Engineer: A tryptophan on a strand stands out at this site on the molybdopterin synthase sulfur carrier subunit from Actinomycetes. The target sequence is: MAKVTVRYWAAAKAAAGTAEEPYEAVTLADALDAVRERHPGELTRVLRRCSFLVDSDPVGTRAHETVRLADGGTVEVLPPFAGG

The starting nanobody, numbered sequentially rather than by an antibody scheme, is: QVQLVESGGGLVQAGGSLRLSCAASGRIGDNTALAWFRRAPGKEREFVAAIFVADGSTYYTDSVKGRFTISRDHAKNTVSLQMNSLRPEDTAVYYCAALTIDLETGALKASWGQGTRVTVSA

In silico complex, binder last:
């Protein structure tokens, strides 16, 4: 398992109620499952439309279960940019 | 893709100000956020500030809120970071970024500048 910081932008930050949170997970999929479990309401809905950077690199279209996390790494959670 | 060139870094005393600029070349559409990240010695790159192209809304990390201002000059295709009341902990290499959502796939793409060094002395 890796210890990572999940950081929330814009609407994701508002939905999470905090700018960042620590998690322990093996993959991005595992980390996002943990985020949804901790935040079952609005953040879970917002996450459906979010994009992600892992260690500042875009995840793109890769399946989240294939994206492994590094200890001390980061996950940036970016909601859609349109619709200010 | 978008190419980004930062400028304006340097050495400044604590309490001072610097203005960073980032010149963007290439197409910047409403599907882009322009941002500044920084990497302090021995630390990971962290988010500093962003401005969304579509509506001009801005977001800041808590440690710089009220001291830093991100702004965009549409005519010159530049984004700037005005840094006031600088502290030694603001010392870092500052990177300009263009974060674009591909309209066809929905995938996020990032373009990064090479960075500009800011040193804040006590």
């Amino acid at each position: 398992m890796a210890k990572v910081t999940v950081r929330y932008w814009a609407a994701a930050k508002a939905a999470a109620g905090t700018a960042e949170e620590p998690y322990e997970a093996v993959t991005l999929a595992d980390a996002l499952d943990a985020v949804r479990e901790r935040h079952p309401g609005e953040l879970t809905r917002v996450l459906r439309r979010c994009s992600f950077l892992v260690d500042s690199d875009p995840v793109g279209t890769r399946a989240h279960e294939t994206v492994r996390l590094a200890d001390g790494g980061t996950v940036e959670v970016l909601p859609p940019f349109a619709g200010g | 893709q978008v190419q980004l060139v930062e400028s304006g870094g340097g050495l400044v005393q604590a309490g001072g100000s610097l203005r960073l600029s980032c010149a963007a070349s290439g197409r910047i559409g409403d599907n882009t956020a322009l941002a500044w990240f920084r990497r302090a010695p021995g630390k990971e790159r962290e988010f500093v500030a962003a401005i969304f192209v579509a509506d001009g809304s801005t977001y800041y990390t808590d440690s710089v809120k009220g001291r830093f201002t991100i702004s965009r000059d549409h005519a010159k295709n530049t984004v700037s970071l005005q840094m006031n009341s600088l502290r030694p902990e603001d010392t870092a290499v500052y990177y300009c970024a263009a974060l674009t959502i591909d309209l066809e796939t929905g995938a996020l793409k990032a373009s990064w500048g090479q960075g500009t060094r800011v040193t804040v002395s006590a």

How do they meet?

Analyst: Every structure and every effect on binding here comes from computation, not from measurement. The target's Trp9 lies against the binder's Phe37, Phe47, Ala50 and Leu99. Its Phe81, in a loop, meets the binder's Ala33, Phe52, Leu99, Ile101 and Leu108.

Engineer: The first trial is p.Phe52Tyr/p.Leu108Pro, in CDR2 and CDR3. What happens?

Analyst: The pair is expected to hurt. Binder Phe52 rests on target Ala10 and Phe81, and Leu108 on target Ser51, Leu53, Leu78 and Phe81. The variant cannot be placed reliably. Proline may distort CDR3, but either swap could be responsible. The starting design remains the incumbent.

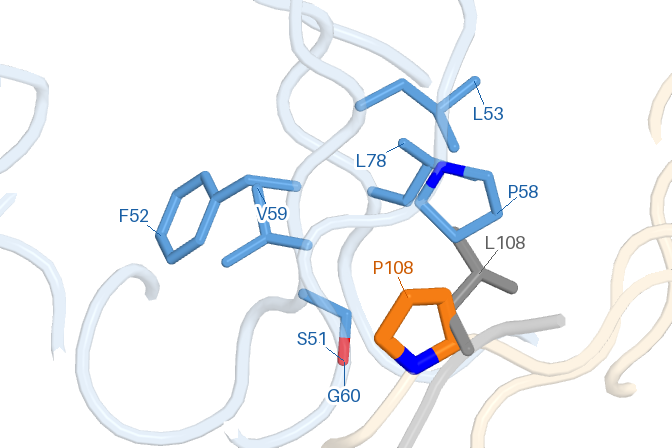
The p.Leu108Pro swap, old side chain gray and new orange, with target Ser51, Leu53 and Leu78 in blue. Each close-up shows one of several predicted models, with close polar atoms joined by dashes; the text goes by what most predictions agree on, which may be fewer bonds.

Engineer: What about p.Leu108Tyr alone?

Analyst: That is also expected to hurt. Leucine's nonpolar contacts give way to an uncertain binding arrangement. Tyrosine may be too long for the space beside the target's strands.

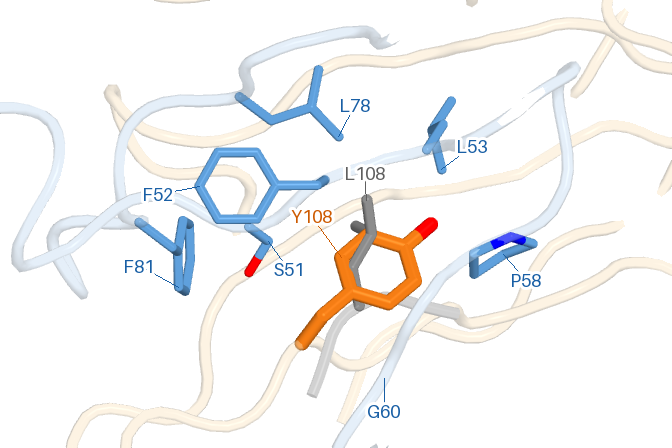
The p.Leu108Tyr swap beside target Ser51, Leu53, Leu78 and Phe81.

Engineer: And p.Ile101Met/p.Leu108Phe, both in CDR3?

Analyst: Together they are expected to hurt. Both original side chains touch target Phe81, and their replacements yield no dependable model. A rigid phenyl ring may fit poorly at 108, though the methionine clouds that reading.

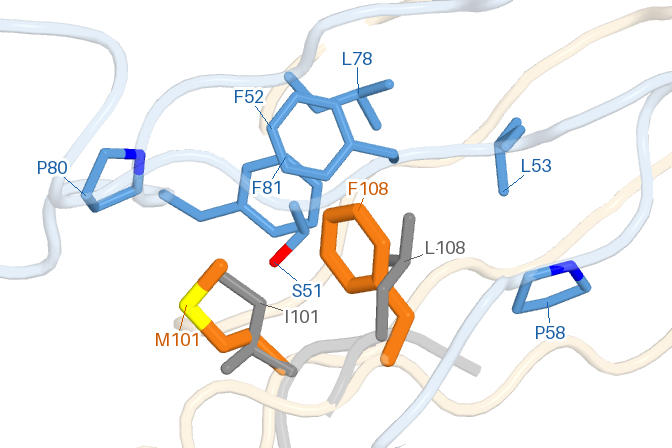
The p.Ile101Met/p.Leu108Phe pair with target Leu53, Leu78, Pro80 and Phe81.

Engineer: How does p.Tyr59Asp/p.Ile101Tyr fare?

Analyst: It is expected to help, and becomes the incumbent. In CDR2, Tyr59 leans on target Ala10, whereas the negatively charged Asp59 forms salt bridges with target Arg7 and Lys13. Position 101 gives up target Phe81 and only grazes Ser51, while binder Arg45 gains contact with target Ser56. Charge pairing is a plausible explanation, but this trial cannot divide the credit.

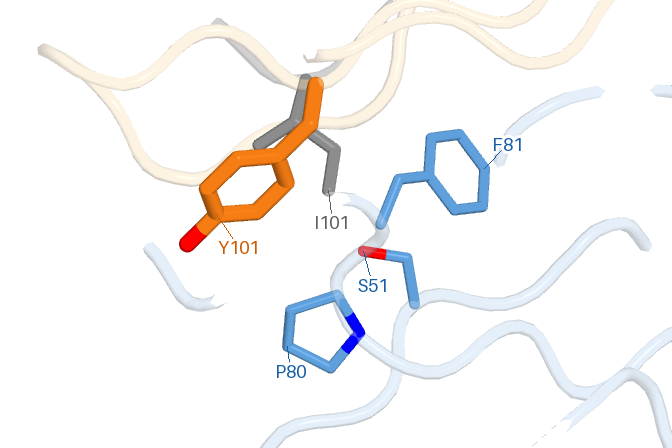
The p.Ile101Tyr swap with target Ser51, Pro80 and Phe81.

Engineer: What comes of p.Asp59Tyr/p.Leu99Phe?

Analyst: This trial is expected to hurt. Tyr59 returns to target Ala10, giving up the salt bridges. In CDR3, Phe99 keeps leucine's contacts with target Trp9 and Leu53 and adds Leu78. The lost charge pairing may be the cost, although the larger ring could contribute.

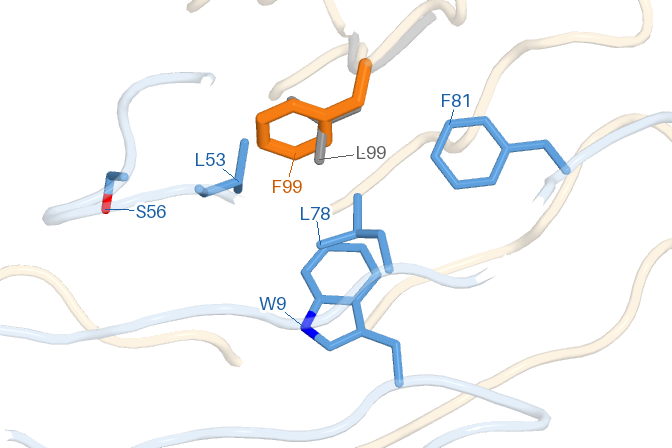
The p.Leu99Phe swap among target Trp9, Leu53 and Leu78.

Engineer: Next is p.Ala33Leu/p.Phe52Ile, in CDR1 and CDR2.

Analyst: Those swaps are expected to hurt. Leu33 reaches target Trp9 as well as Phe81, but Ile52 keeps only Phe81, where the binder's phenylalanine also covers Trp9 and Ala10. Binder Arg45 and Trp112 lose target Ser56 too. A broad ring at 52 may span this patch better than a branched chain.

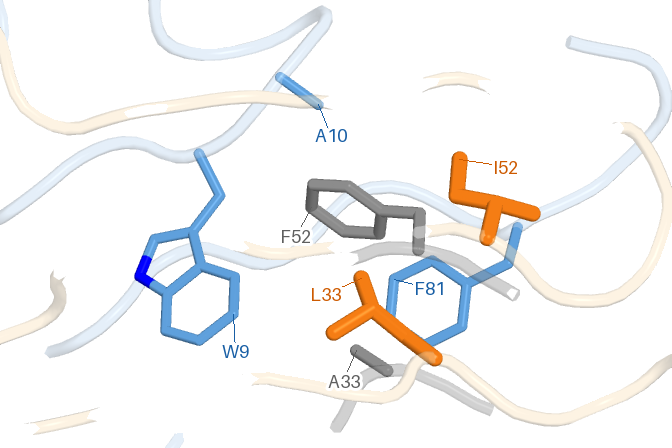
The p.Ala33Leu/p.Phe52Ile pair with target Trp9, Ala10 and Phe81.

Engineer: What does p.Ala107Thr do in CDR3?

Analyst: It is expected to make little difference, so the incumbent keeps alanine. Either residue sits against Gly60 in a target loop, and threonine's extra atoms find no new partner.

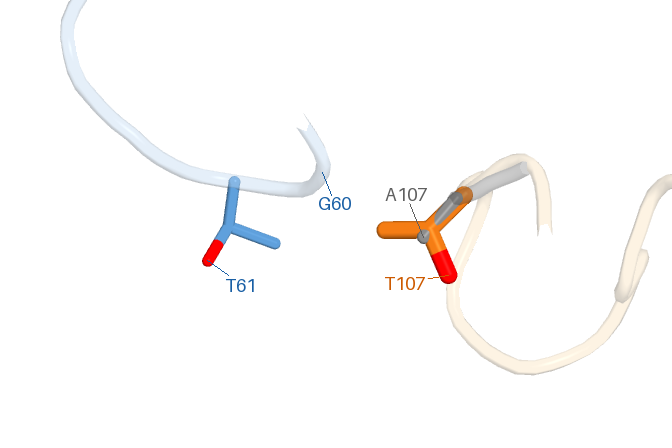
The p.Ala107Thr swap beside target Gly60 and Thr61.

Engineer: And p.Ala35Trp, in CDR1?

Analyst: That is expected to hurt badly. Ala35 just brushes target Trp9, and the variant has no trustworthy placement. Other binder residues already surround Trp9, so a bulky indole probably crowds it.

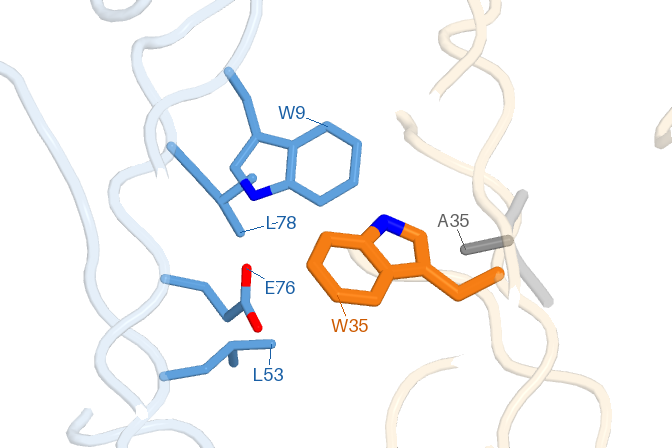
The p.Ala35Trp swap with target Trp9, Leu53, Glu76 and Leu78.

Engineer: How about p.Leu99Val/p.Leu108Ile?

Analyst: The combination is expected to hurt. The shorter Val99 leaves target Trp9 and Leu53 and merely skims Leu78 and Phe81. Ile108 keeps target Ser51 but trades Leu53 and Phe81 for Leu78. Binder Asp59 gains packing against target Lys13, yet Ala107 loses target Gly60, and binder Glu44 and Asp62 approach the like-charged target Asp55 and Glu20. Branching near the backbone may loosen the fit.

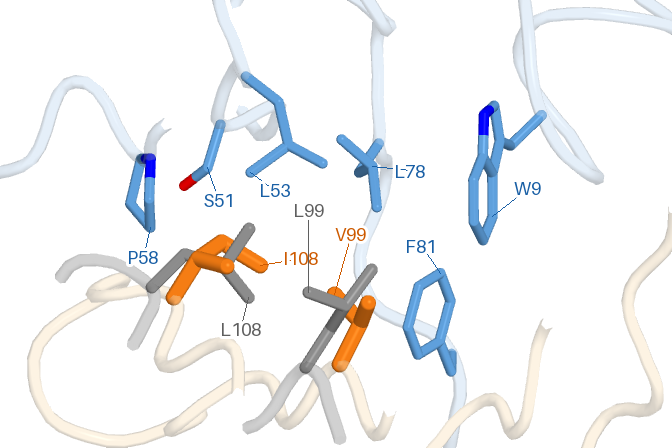
The p.Leu99Val/p.Leu108Ile pair with target Trp9, Ser51, Leu53, Leu78 and Phe81.

Engineer: What is the outcome of p.Leu108His?

Analyst: It is expected to help, and joins the incumbent. Leucine offers only packing, against target Ser51, Leu53 and Phe81. Histidine lies against Leu78, Pro79 and Phe81, hydrogen-bonds to Ser51 through both backbone and side chain, and bonds to the backbone of target Pro79. Its compact polar ring seems to satisfy groups that a hydrocarbon side chain cannot.

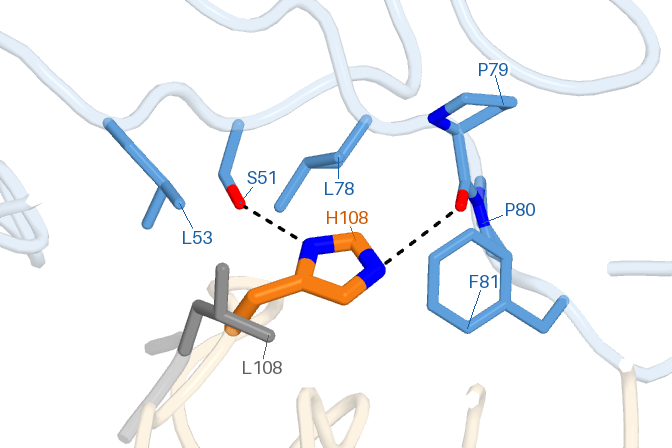
The p.Leu108His swap among target Ser51, Leu78, Pro79 and Phe81.

Engineer: Then p.Tyr101Arg?

Analyst: Arginine is expected to hurt a great deal. In the incumbent, Tyr101 rests on target Pro80. Arg101 keeps that contact and adds a hydrogen bond to the backbone of target Arg49, so the contacts alone do not explain the loss.

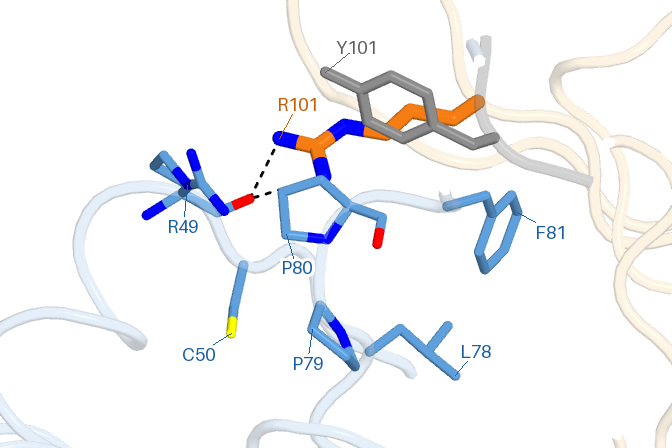
The p.Tyr101Arg swap with target Arg49, Pro80 and Phe81.

Engineer: What about p.Tyr101Ile, restoring the starting residue?

Analyst: The reversal is expected to hurt severely. Without tyrosine against target Pro80, the complex is no longer modelled with confidence. This isolates the value of Tyr101 in the current design, perhaps because a flat aromatic face suits the proline ring.

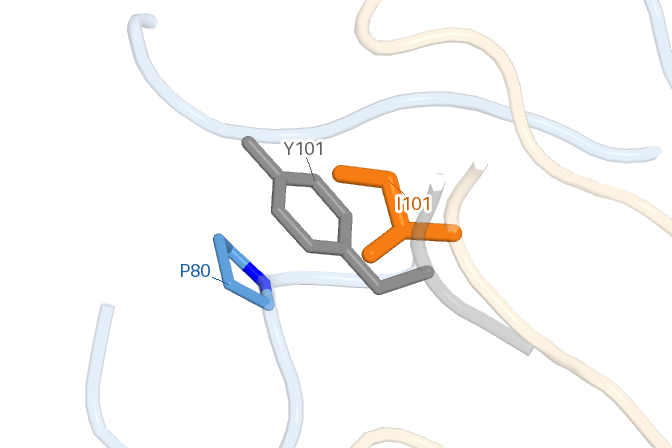
The p.Tyr101Ile variant laid onto the earlier design's pose, beside target Pro80.

Engineer: How does p.Leu99Phe/p.Tyr101Phe compare?

Analyst: It is expected to hurt. Phe101 still meets target Pro80, and Phe99 again adds target Leu78 to Trp9 and Leu53. Binder Arg45 gains a salt bridge with target Asp57, while Ala107 loses target Gly60. Both trials containing Phe99 fall short, but neither isolates it, and tyrosine's missing hydroxyl could matter here.

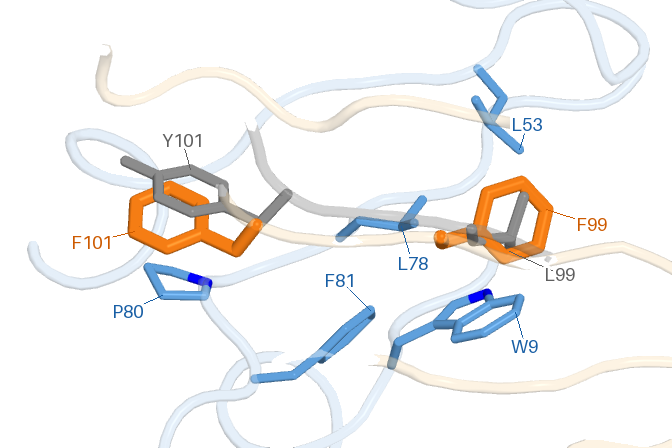
The p.Leu99Phe/p.Tyr101Phe pair with target Trp9, Leu53, Leu78 and Pro80.

Engineer: And p.Asn31Tyr, in CDR1?

Analyst: That swap is expected to hurt substantially. Asn31 makes only glancing contact with target Phe81 and Ala82, yet tyrosine leaves the binder without a reliable position. There may be little room for a large ring beside this loop.

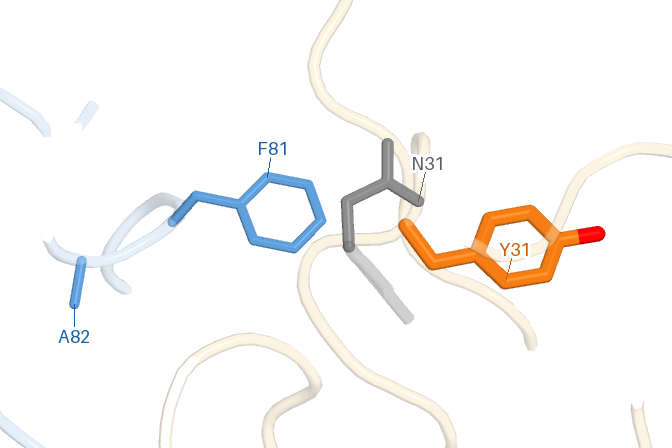
The p.Asn31Tyr swap beside target Phe81 and Ala82.

Engineer: What does p.Ala107Thr do on this incumbent?

Analyst: Here it is expected to help, and it is carried forward. Thr107 keeps alanine's contact with target Gly60 and also reaches Ser51, although binder Glu44 moves near the like-charged target Asp55. Only His108 distinguishes this from the earlier attempt, so that neighbor may position threonine more usefully.

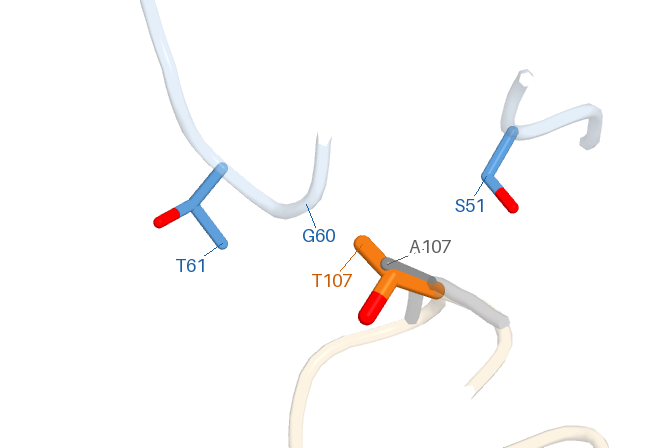
The p.Ala107Thr swap with target Ser51, Gly60 and Thr61.

Engineer: How about p.Thr32Val, in CDR1?

Analyst: Valine is expected to hurt. Both residues scarcely reach target Phe81, so the contacts offer no explanation. Threonine's hydroxyl might support the binder's own loop.

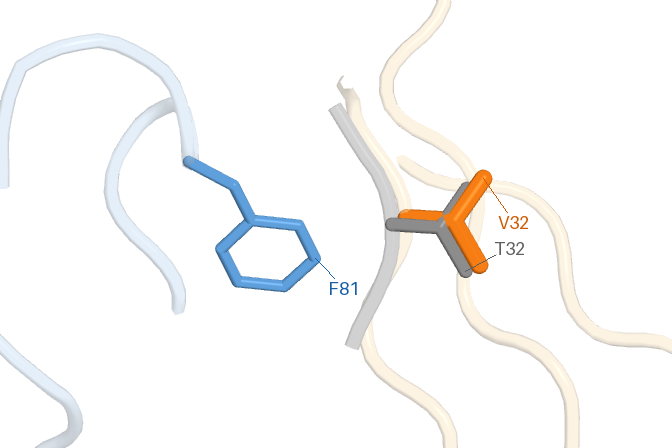
The p.Thr32Val swap beside target Phe81.

Engineer: And p.Tyr101Gly?

Analyst: It is expected to hurt greatly. Tyrosine's contact with target Pro80 disappears, and glycine finds no lasting partner. Removing the ring probably uncovers the proline and may make CDR3 more flexible.

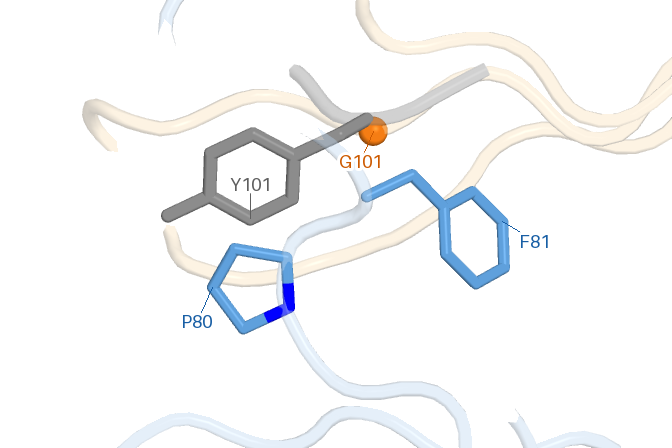
The p.Tyr101Gly swap with target Pro80 and Phe81.

Engineer: Which design comes out best overall?

Analyst: The one carrying p.Tyr59Asp/p.Ile101Tyr/p.Ala107Thr/p.Leu108His. Together these swaps are expected to help greatly relative to the start, and the interface is predicted with confidence. Its sequence is: QVQLVESGGGLVQAGGSLRLSCAASGRIGDNTALAWFRRAPGKEREFVAAIFVADGSTDYTDSVKGRFTISRDHAKNTVSLQMNSLRPEDTAVYYCAALTYDLETGTHKASWGQGTRVTVSA

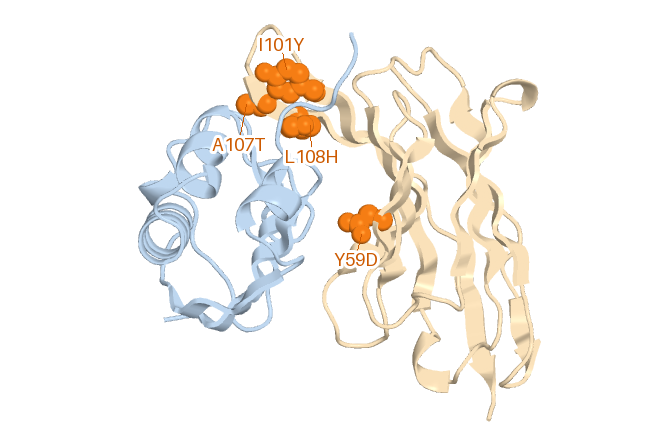
The whole final complex, target pale blue and binder pale orange, with side chains that differ from the start as orange spheres.

Engineer: So what does this target want from a binder?

Analyst: The predictions favor nonpolar cover for target Trp9 and Phe81, supplied by binder Ala33, Phe37, Phe47, Ala50, Phe52 and Leu99. Around that core they favor a compact hydrogen-bonding ring, His108, facing target Ser51 and Pro79, and an aromatic Tyr101 against target Pro80. Threonine at 107 is favored once His108 is present. An acidic residue at 59 complements target Arg7 and Lys13, though it is never tested alone.

They disfavor bulky rings at binder positions 31 and 35, valine at 32, tyrosine at 108, and arginine, isoleucine or glycine at 101. Replacing binder Phe52 or Leu99 also looks unpromising, on the evidence of paired swaps only.